Side-chain replacements in a minibinder against a GCR1-like domain

A cysteine at the end of a helix, just after a pair of arginines and just before a glycine-serine-alanine loop, is the most distinctive residue of this site. It belongs to a transcription activator GCR1-like domain-containing protein from leotiomyceta, and the sequence here may be one domain of that protein.

Target: MAANILSQYSGFQHDPNAPILEEFQRLAALRGWKAGSKRYKTTLRTCLQAESRELFRSDGRLDALQQLCRDVGVHPTPETITSCRKALQNVNVNIIDLIDSRRCGSAVETFRTRVALRNYSKMQGKIYPKQWAKSDDAIRNLLIRMW

Starting minibinder, 94 residues: GDDDDDDDDLNKLSGEERFKLRARSDIYRIRRATREKILRLADRIAYLKKKIKKTTDKEEKKALKKALAAAEYEKKQLEKIFKELKKILKLLSQ

Predicted structure:
Amino acid sequence: MAANILSQYSGFQHDPNAPILEEFQRLAALRGWKAGSKRYKTTLRTCLQAESRELFRSDGRLDALQQLCRDVGVHPTPETITSCRKALQNVNVNIIDLIDSRRCGSAVETFRTRVALRNYSKMQGKIYPKQWAKSDDAIRNLLIRMW
Amino acid sequence: GDDDDDDDDLNKLSGEERFKLRARSDIYRIRRATREKILRLADRIAYLKKKIKKTTDKEEKKALKKALAAAEYEKKQLEKIFKELKKILKLLSQ
């Protein structure tokens, strides 16, 4: 079942068109999960990993990689899988913004440096720890910089 | 009962707050569709610009420039809509 993990909670009317962190925070408030608690962090990790897995499940298909290129502003889209992967390797983008571009059409800003991306991610409260990414082969293989 | 757990999220909201949540959801859906169209047009515009530079036939080049102008106009109109959707979302978040 390709169900979003947030839609599995009784009493929570998940909106798949809303920003992912807003929906998670609504769920956490409903369930009384304190920010910083183990339950909060573990559930957030699982939620964000599932969403990012959907983004990168398309690796190996040309049209899916071309869509990722369009999402991050690579124009015109490259014509081969190899060139798409190469173009994506040099992109610094916040993965939560990328998730939300698919969920609710939020704009995706790219950054010239990892430092700029990190600062943006901290300022926006959109942190995706590196150790969460290490457990996802698709993210690791594309080398997209996300904080 | 079971109904108490299923309704906790909505039972804490006023009618105005529930309306805002529904309105926000609809606007997000429309914004997503609008953004996708803008991105596809940006890609088409880049492609057309590249092809125009490589085209030597005068009539083919003229047709490509016409297609480019149409794509640029459409993208501009969608960008106006996208900006208005952002404004509406800010109002619904207050």

All structures and effects on binding were computed, and none was measured. Each step was made on the best design so far, called the parent, and compared with it.

In the starting model, the binder's first helix ran along the target. Its Tyr28, Arg31, Arg32 and Arg35 gathered around target Cys104 and its neighbours, while its Leu39, Ala42, Asp43 and Ala46 faced target Arg70 and the loop from His75 to Thr77. The binder's acidic N-terminal tail reached target Gln13, Arg26 and Leu30.

Step 1. Y47W increased predicted affinity and became the parent. Binder Tyr47, in the first helix, only grazed target Pro76, and the larger tryptophan did the same. Elsewhere, binder Asp8 gained packing against target Gln13, and binder Arg32 traded contact with target Gly105 for Arg102. Aromatic rings often stack well on proline, but the local contacts did not explain this gain.

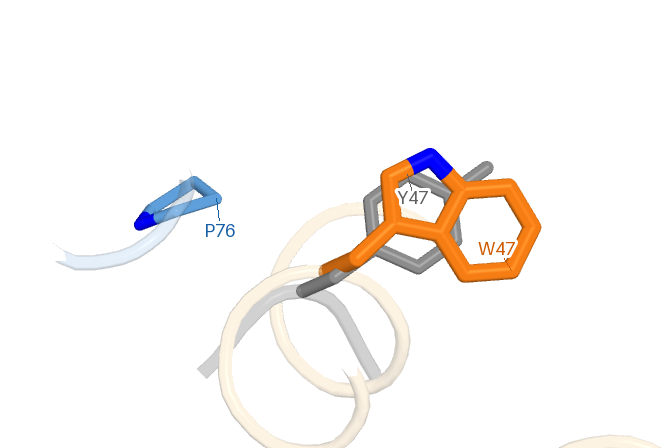
Y47W beside target Pro76, with the old side chain gray, the new one orange and target residues blue. The close-ups each come from a single predicted structure, whose polar contacts are dashed; a bond that most other predictions lack is treated as absent in the text.

Step 2. With R35D/K50A, the modelled interaction became much weaker, and the variant could not be placed reliably on the target. Binder Arg35 had rested on target Gly105 and hydrogen-bonded to the backbone of Ser106, whereas binder Lys50 had only brushed target Pro76. Aspartate is short and cannot donate that bond, which makes R35D the likelier cause, although neither replacement was tested alone. The parent stayed.

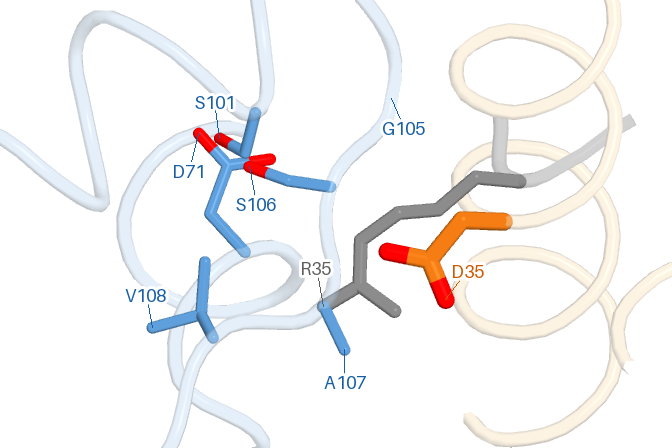
R35D laid onto the parent's pose, near target Asp71, Gly105, Ser106 and Ala107.

Step 3. F82K strengthened the modelled interaction and was carried forward. Binder Phe82, in the second helix, had made marginal contact with target Gly105 and Ala107. The lysine made no lasting contact, and binder Arg40 lost a hydrogen bond to target Gln67. A purely hydrophobic ring may have been a poor match for this exposed backbone, but no new contact accounted for the improvement.

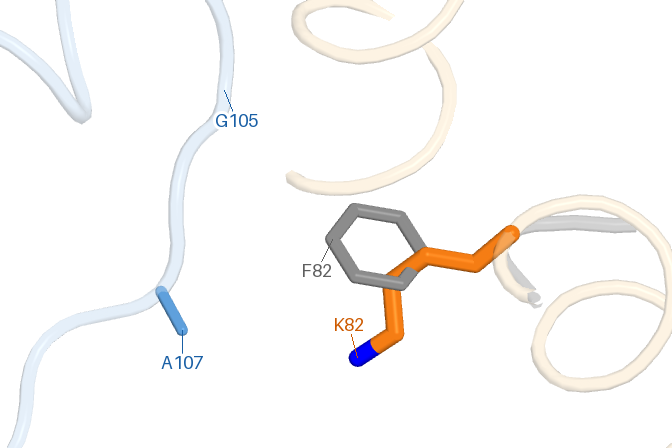
F82K near target Gly105 and Ala107.

Step 4. Predicted affinity fell sharply with R32E, which left no dependable model of the complex and was dropped. Binder Arg32 had lain against target Arg102, Arg103 and Cys104, hydrogen-bonding to Asn17 and the Arg103 backbone. Glutamate might look attractive beside target arginines. However, the end of a helix exposes carbonyl oxygens, which probably suited a long, positive hydrogen-bond donor far better than a carboxylate.

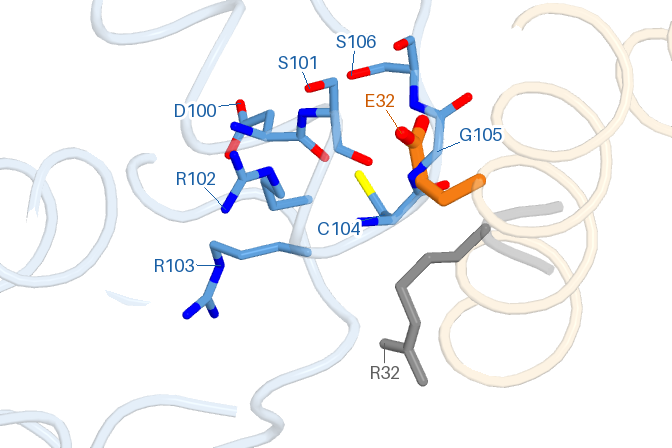
R32E laid onto the parent's pose, beside target Arg102, Arg103 and Cys104.

Step 5. R31H also brought a large decrease in predicted affinity, with the binder's position left uncertain. Binder Arg31 had hydrogen-bonded to the backbone of target Cys104 while lying across Gly105 and Ser106. Histidine can donate a hydrogen bond, but it is shorter and mostly uncharged, so it probably could not reproduce that arrangement. Arg31 was retained.

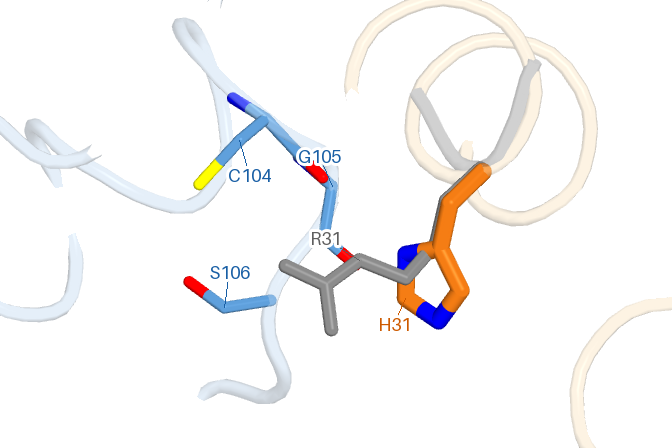
R31H laid onto the parent's pose, next to target Cys104, Gly105 and Ser106.

Step 6. L10F left predicted affinity essentially unchanged and was not adopted. In the binder's N-terminal loop, Leu10 had only skimmed target Gln13, and phenylalanine packed against it more fully. Binder Ser25 also gained a hydrogen bond to target Asn17. Extra contact with a polar residue at the edge of the site apparently counted for little.

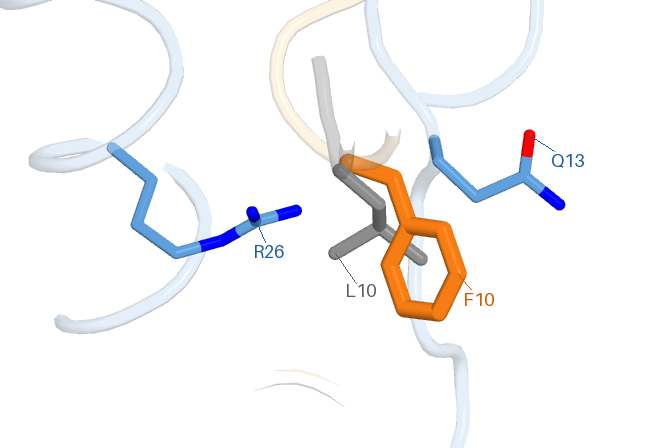
L10F near target Gln13 and Arg26.

Step 7. The modelled interaction got weaker with L39F, so the parent stood. Both leucine and phenylalanine at this first-helix position packed against target Arg70, whose long side chain offers some nonpolar surface. However, binder Arg32 lost contact with target Arg102, and binder Ala46 with target His75. Losses on both sides suggest that the bulkier ring shifted the helix.

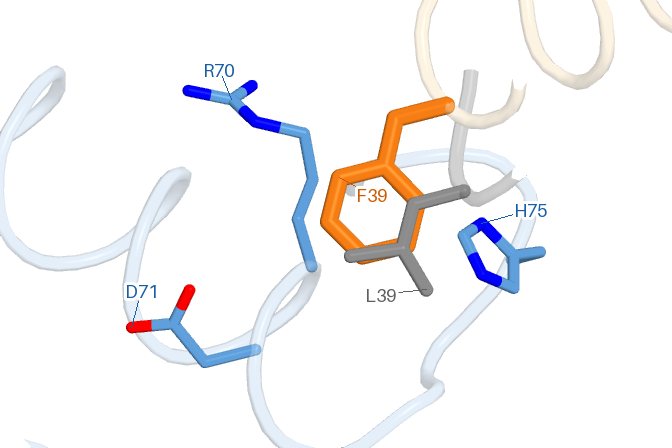
L39F among target Arg70, Asp71 and His75.

Step 8. R31M/L39I decreased predicted affinity and was set aside. Binder Met31, which has no side-chain donor, lost the bond to the target Cys104 backbone and sat only loosely against Cys104 and Gly105. Binder Ile39 still packed on target Arg70, as leucine had. Binder Lys82 gained a bond to the target Gly105 backbone, while binder Arg32 lost its bond to the Arg103 backbone. The contacts pointed toward position 31, though this pair alone could not settle it.

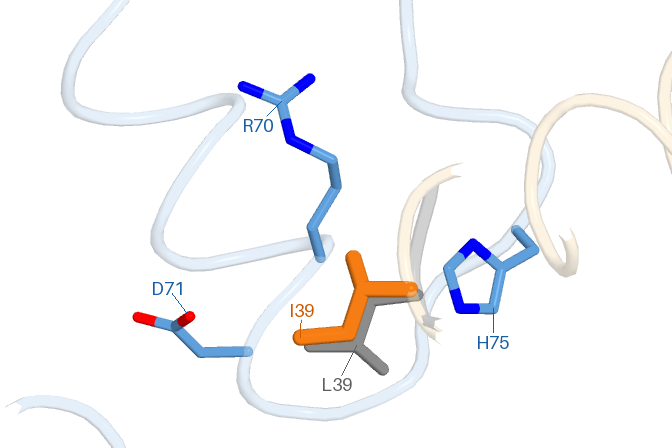
L39I among target Arg70, Asp71 and His75.

Step 9. D8N/D43E gave a weaker modelled interaction, and neither replacement was kept. In the tail, binder Asp8 had packed against and hydrogen-bonded to target Gln13, contacts that asparagine did not maintain. In the first helix, Glu43 preserved the bonds of Asp43 to the side chain and backbone of target Thr77, adding a bond to His75 and packing on Pro76. Either the tail's loss outweighed these additions, or the longer acid fitted less well than its contacts implied.

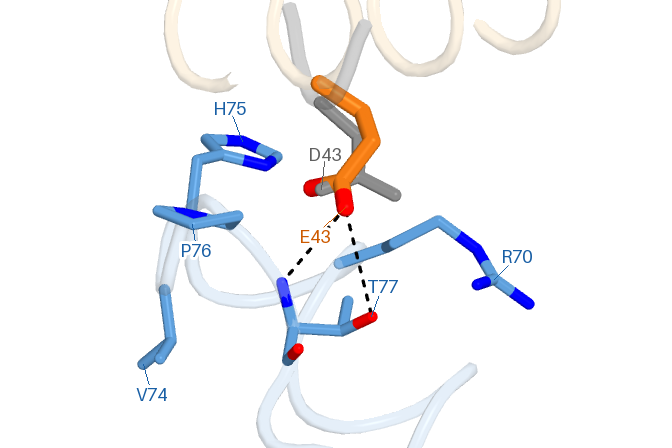
D43E beside target Arg70, His75, Pro76 and Thr77.

Step 10. Predicted affinity decreased with D5Q/S25H, leaving the parent in place. Binder position 5, in the tail, had no persistent target contact with either side chain. Binder His25 kept the serine's hydrogen bond to target Asp15 and added packing on Asp15 and Ala18. Binder Arg29 came against target Asn17, but binder Arg32 lost its bond to the target Arg103 backbone. The larger residue may have nudged the helix, though the tail's reduced charge could also have mattered.

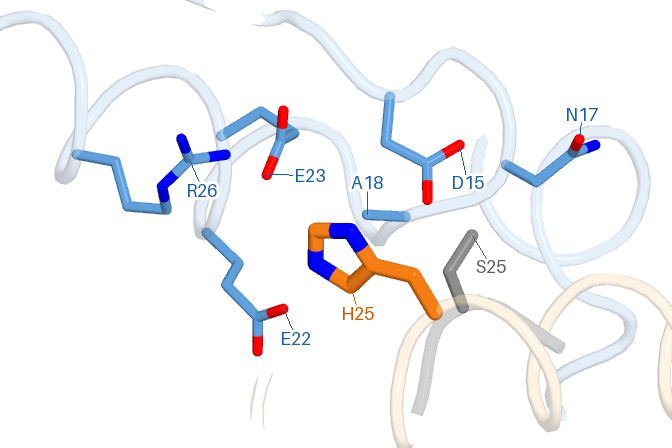
S25H near target Asp15, Asn17 and Ala18.

Step 11. R35N/D43E weakened the modelled interaction greatly and was discarded. Binder Arg35 had bridged the backbones of target Asp71 and Ser106, whereas asparagine kept only the packing on Gly105. Binder Glu43 again bonded to target His75 and Thr77. Binder Tyr28 gained a bond to target Glu22 and binder Lys82 one to the Gly105 backbone, while binder Arg32 lost its bond to the Arg103 backbone. Alongside step 2, this suggested that position 35 needed arginine's reach, although D43E may have shared the blame.

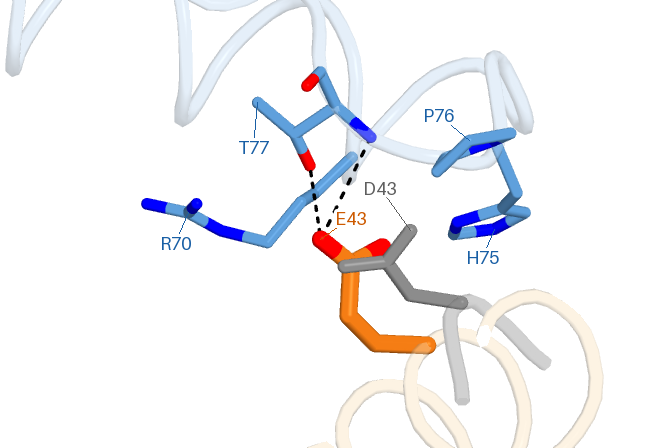
D43E with target Arg70, His75, Pro76 and Thr77.

Step 12. R31F cut predicted affinity steeply, and no trustworthy bound arrangement emerged. Phenylalanine has a flat face, as the tip of arginine does, but it cannot donate a hydrogen bond to the target Cys104 backbone. Its rigid bulk may also have fitted poorly over Gly105 and Ser106. The binder kept Arg31.

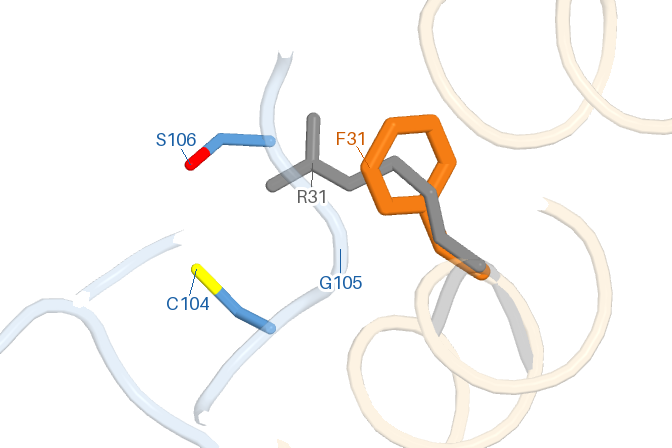
R31F laid onto the parent's pose, next to target Cys104, Gly105 and Ser106.

Step 13. With L21F/K82Y, predicted affinity increased, and the pair entered the parent. Neither original side chain had held a steady target contact. Binder Phe21, in the first helix, now packed against target Arg26, plausibly through a cation-aromatic attraction. Binder Tyr82 hydrogen-bonded to the backbones of target Gly105 and Ala107, offering the hydroxyl that the original phenylalanine lacked. Binder Arg35 gave up its bond to the target Asp71 backbone. Either replacement, or both, could have produced the gain.

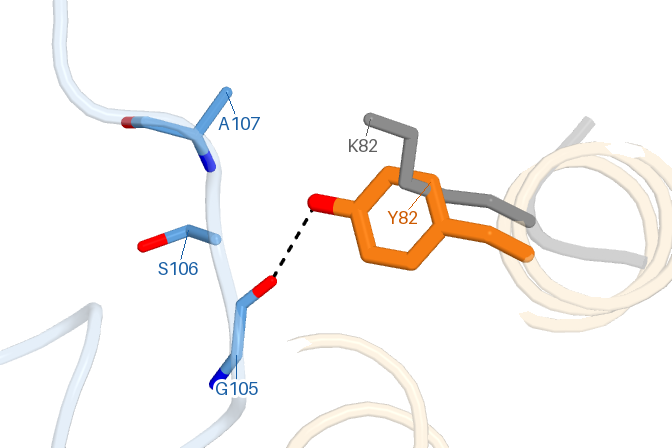
K82Y beside target Gly105, Ser106 and Ala107.

Step 14. L10I/R24K made no appreciable difference to the modelled interaction, and the parent remained. Binder Ile10 packed against target Gln13 just as leucine did. In the first helix, binder Arg24 had formed a salt bridge with target Glu22, which lysine scarcely reached. That bridge was probably dispensable, at least while the positive charge stayed.

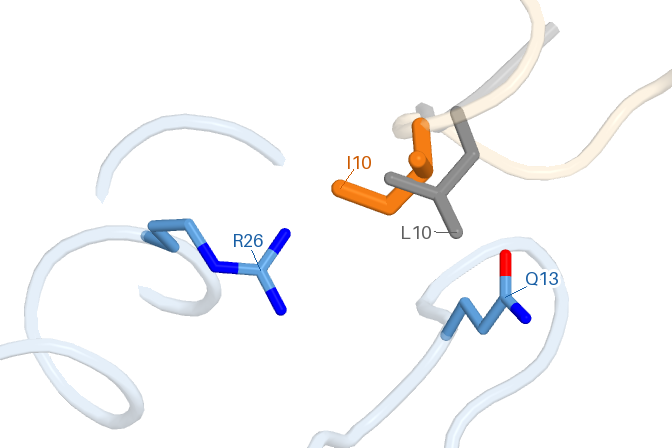
L10I near target Gln13 and Arg26.

Step 15. R31M on its own decreased predicted affinity and was not kept. As in step 8, methionine made only glancing contact with target Cys104 and Gly105, without the backbone hydrogen bond. Binder Arg35 also lost its bond to the target Ser106 backbone. Methionine cost less than either ring had on the earlier parent, perhaps because it is flexible like arginine, but shape without a donor seemed insufficient.

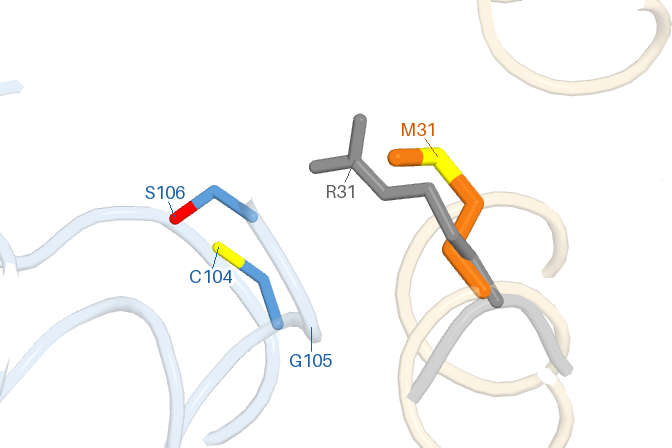
R31M next to target Cys104, Gly105 and Ser106.

The best design was the one from step 13, carrying L21F/Y47W/F82Y relative to the start. Its predicted affinity was much higher than that of the starting design, and its interface was modelled with confidence.

Final sequence: GDDDDDDDDLNKLSGEERFKFRARSDIYRIRRATREKILRLADRIAWLKKKIKKTTDKEEKKALKKALAAAEYEKKQLEKIYKELKKILKLLSQ

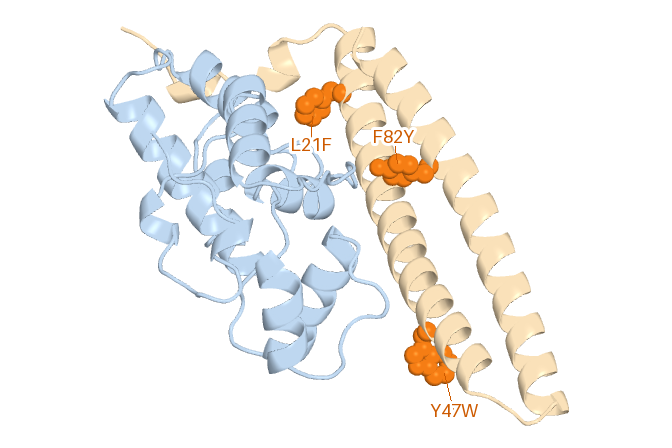
The whole final complex, with the target pale blue, the binder pale orange and side chains that differ from the start as orange spheres.

Above all, the predictions favored long, positive hydrogen-bond donors around the target stretch from Arg102 to Ala107. Binder Arg31 and Arg32 had the clearest support, from single replacements, and Arg35 had support from paired ones. Acids, shorter polar residues and hydrophobic substitutes all fared worse where they were tried in this group. Binder Tyr28 packed alongside throughout but was never varied.

Around that core, the predictions favored leucine over phenylalanine against target Arg70, and tryptophan over tyrosine at binder position 47. They also favored Phe21 against target Arg26 together with Tyr82 on the Gly105 loop. Binder Asp8, Ser25 and Asp43 were best left alone, on the evidence of paired replacements only, while positions 10 and 24 appeared tolerant. Added peripheral contacts were no guarantee of higher predicted affinity, and the main thing to avoid was disturbing the arginines around target Cys104.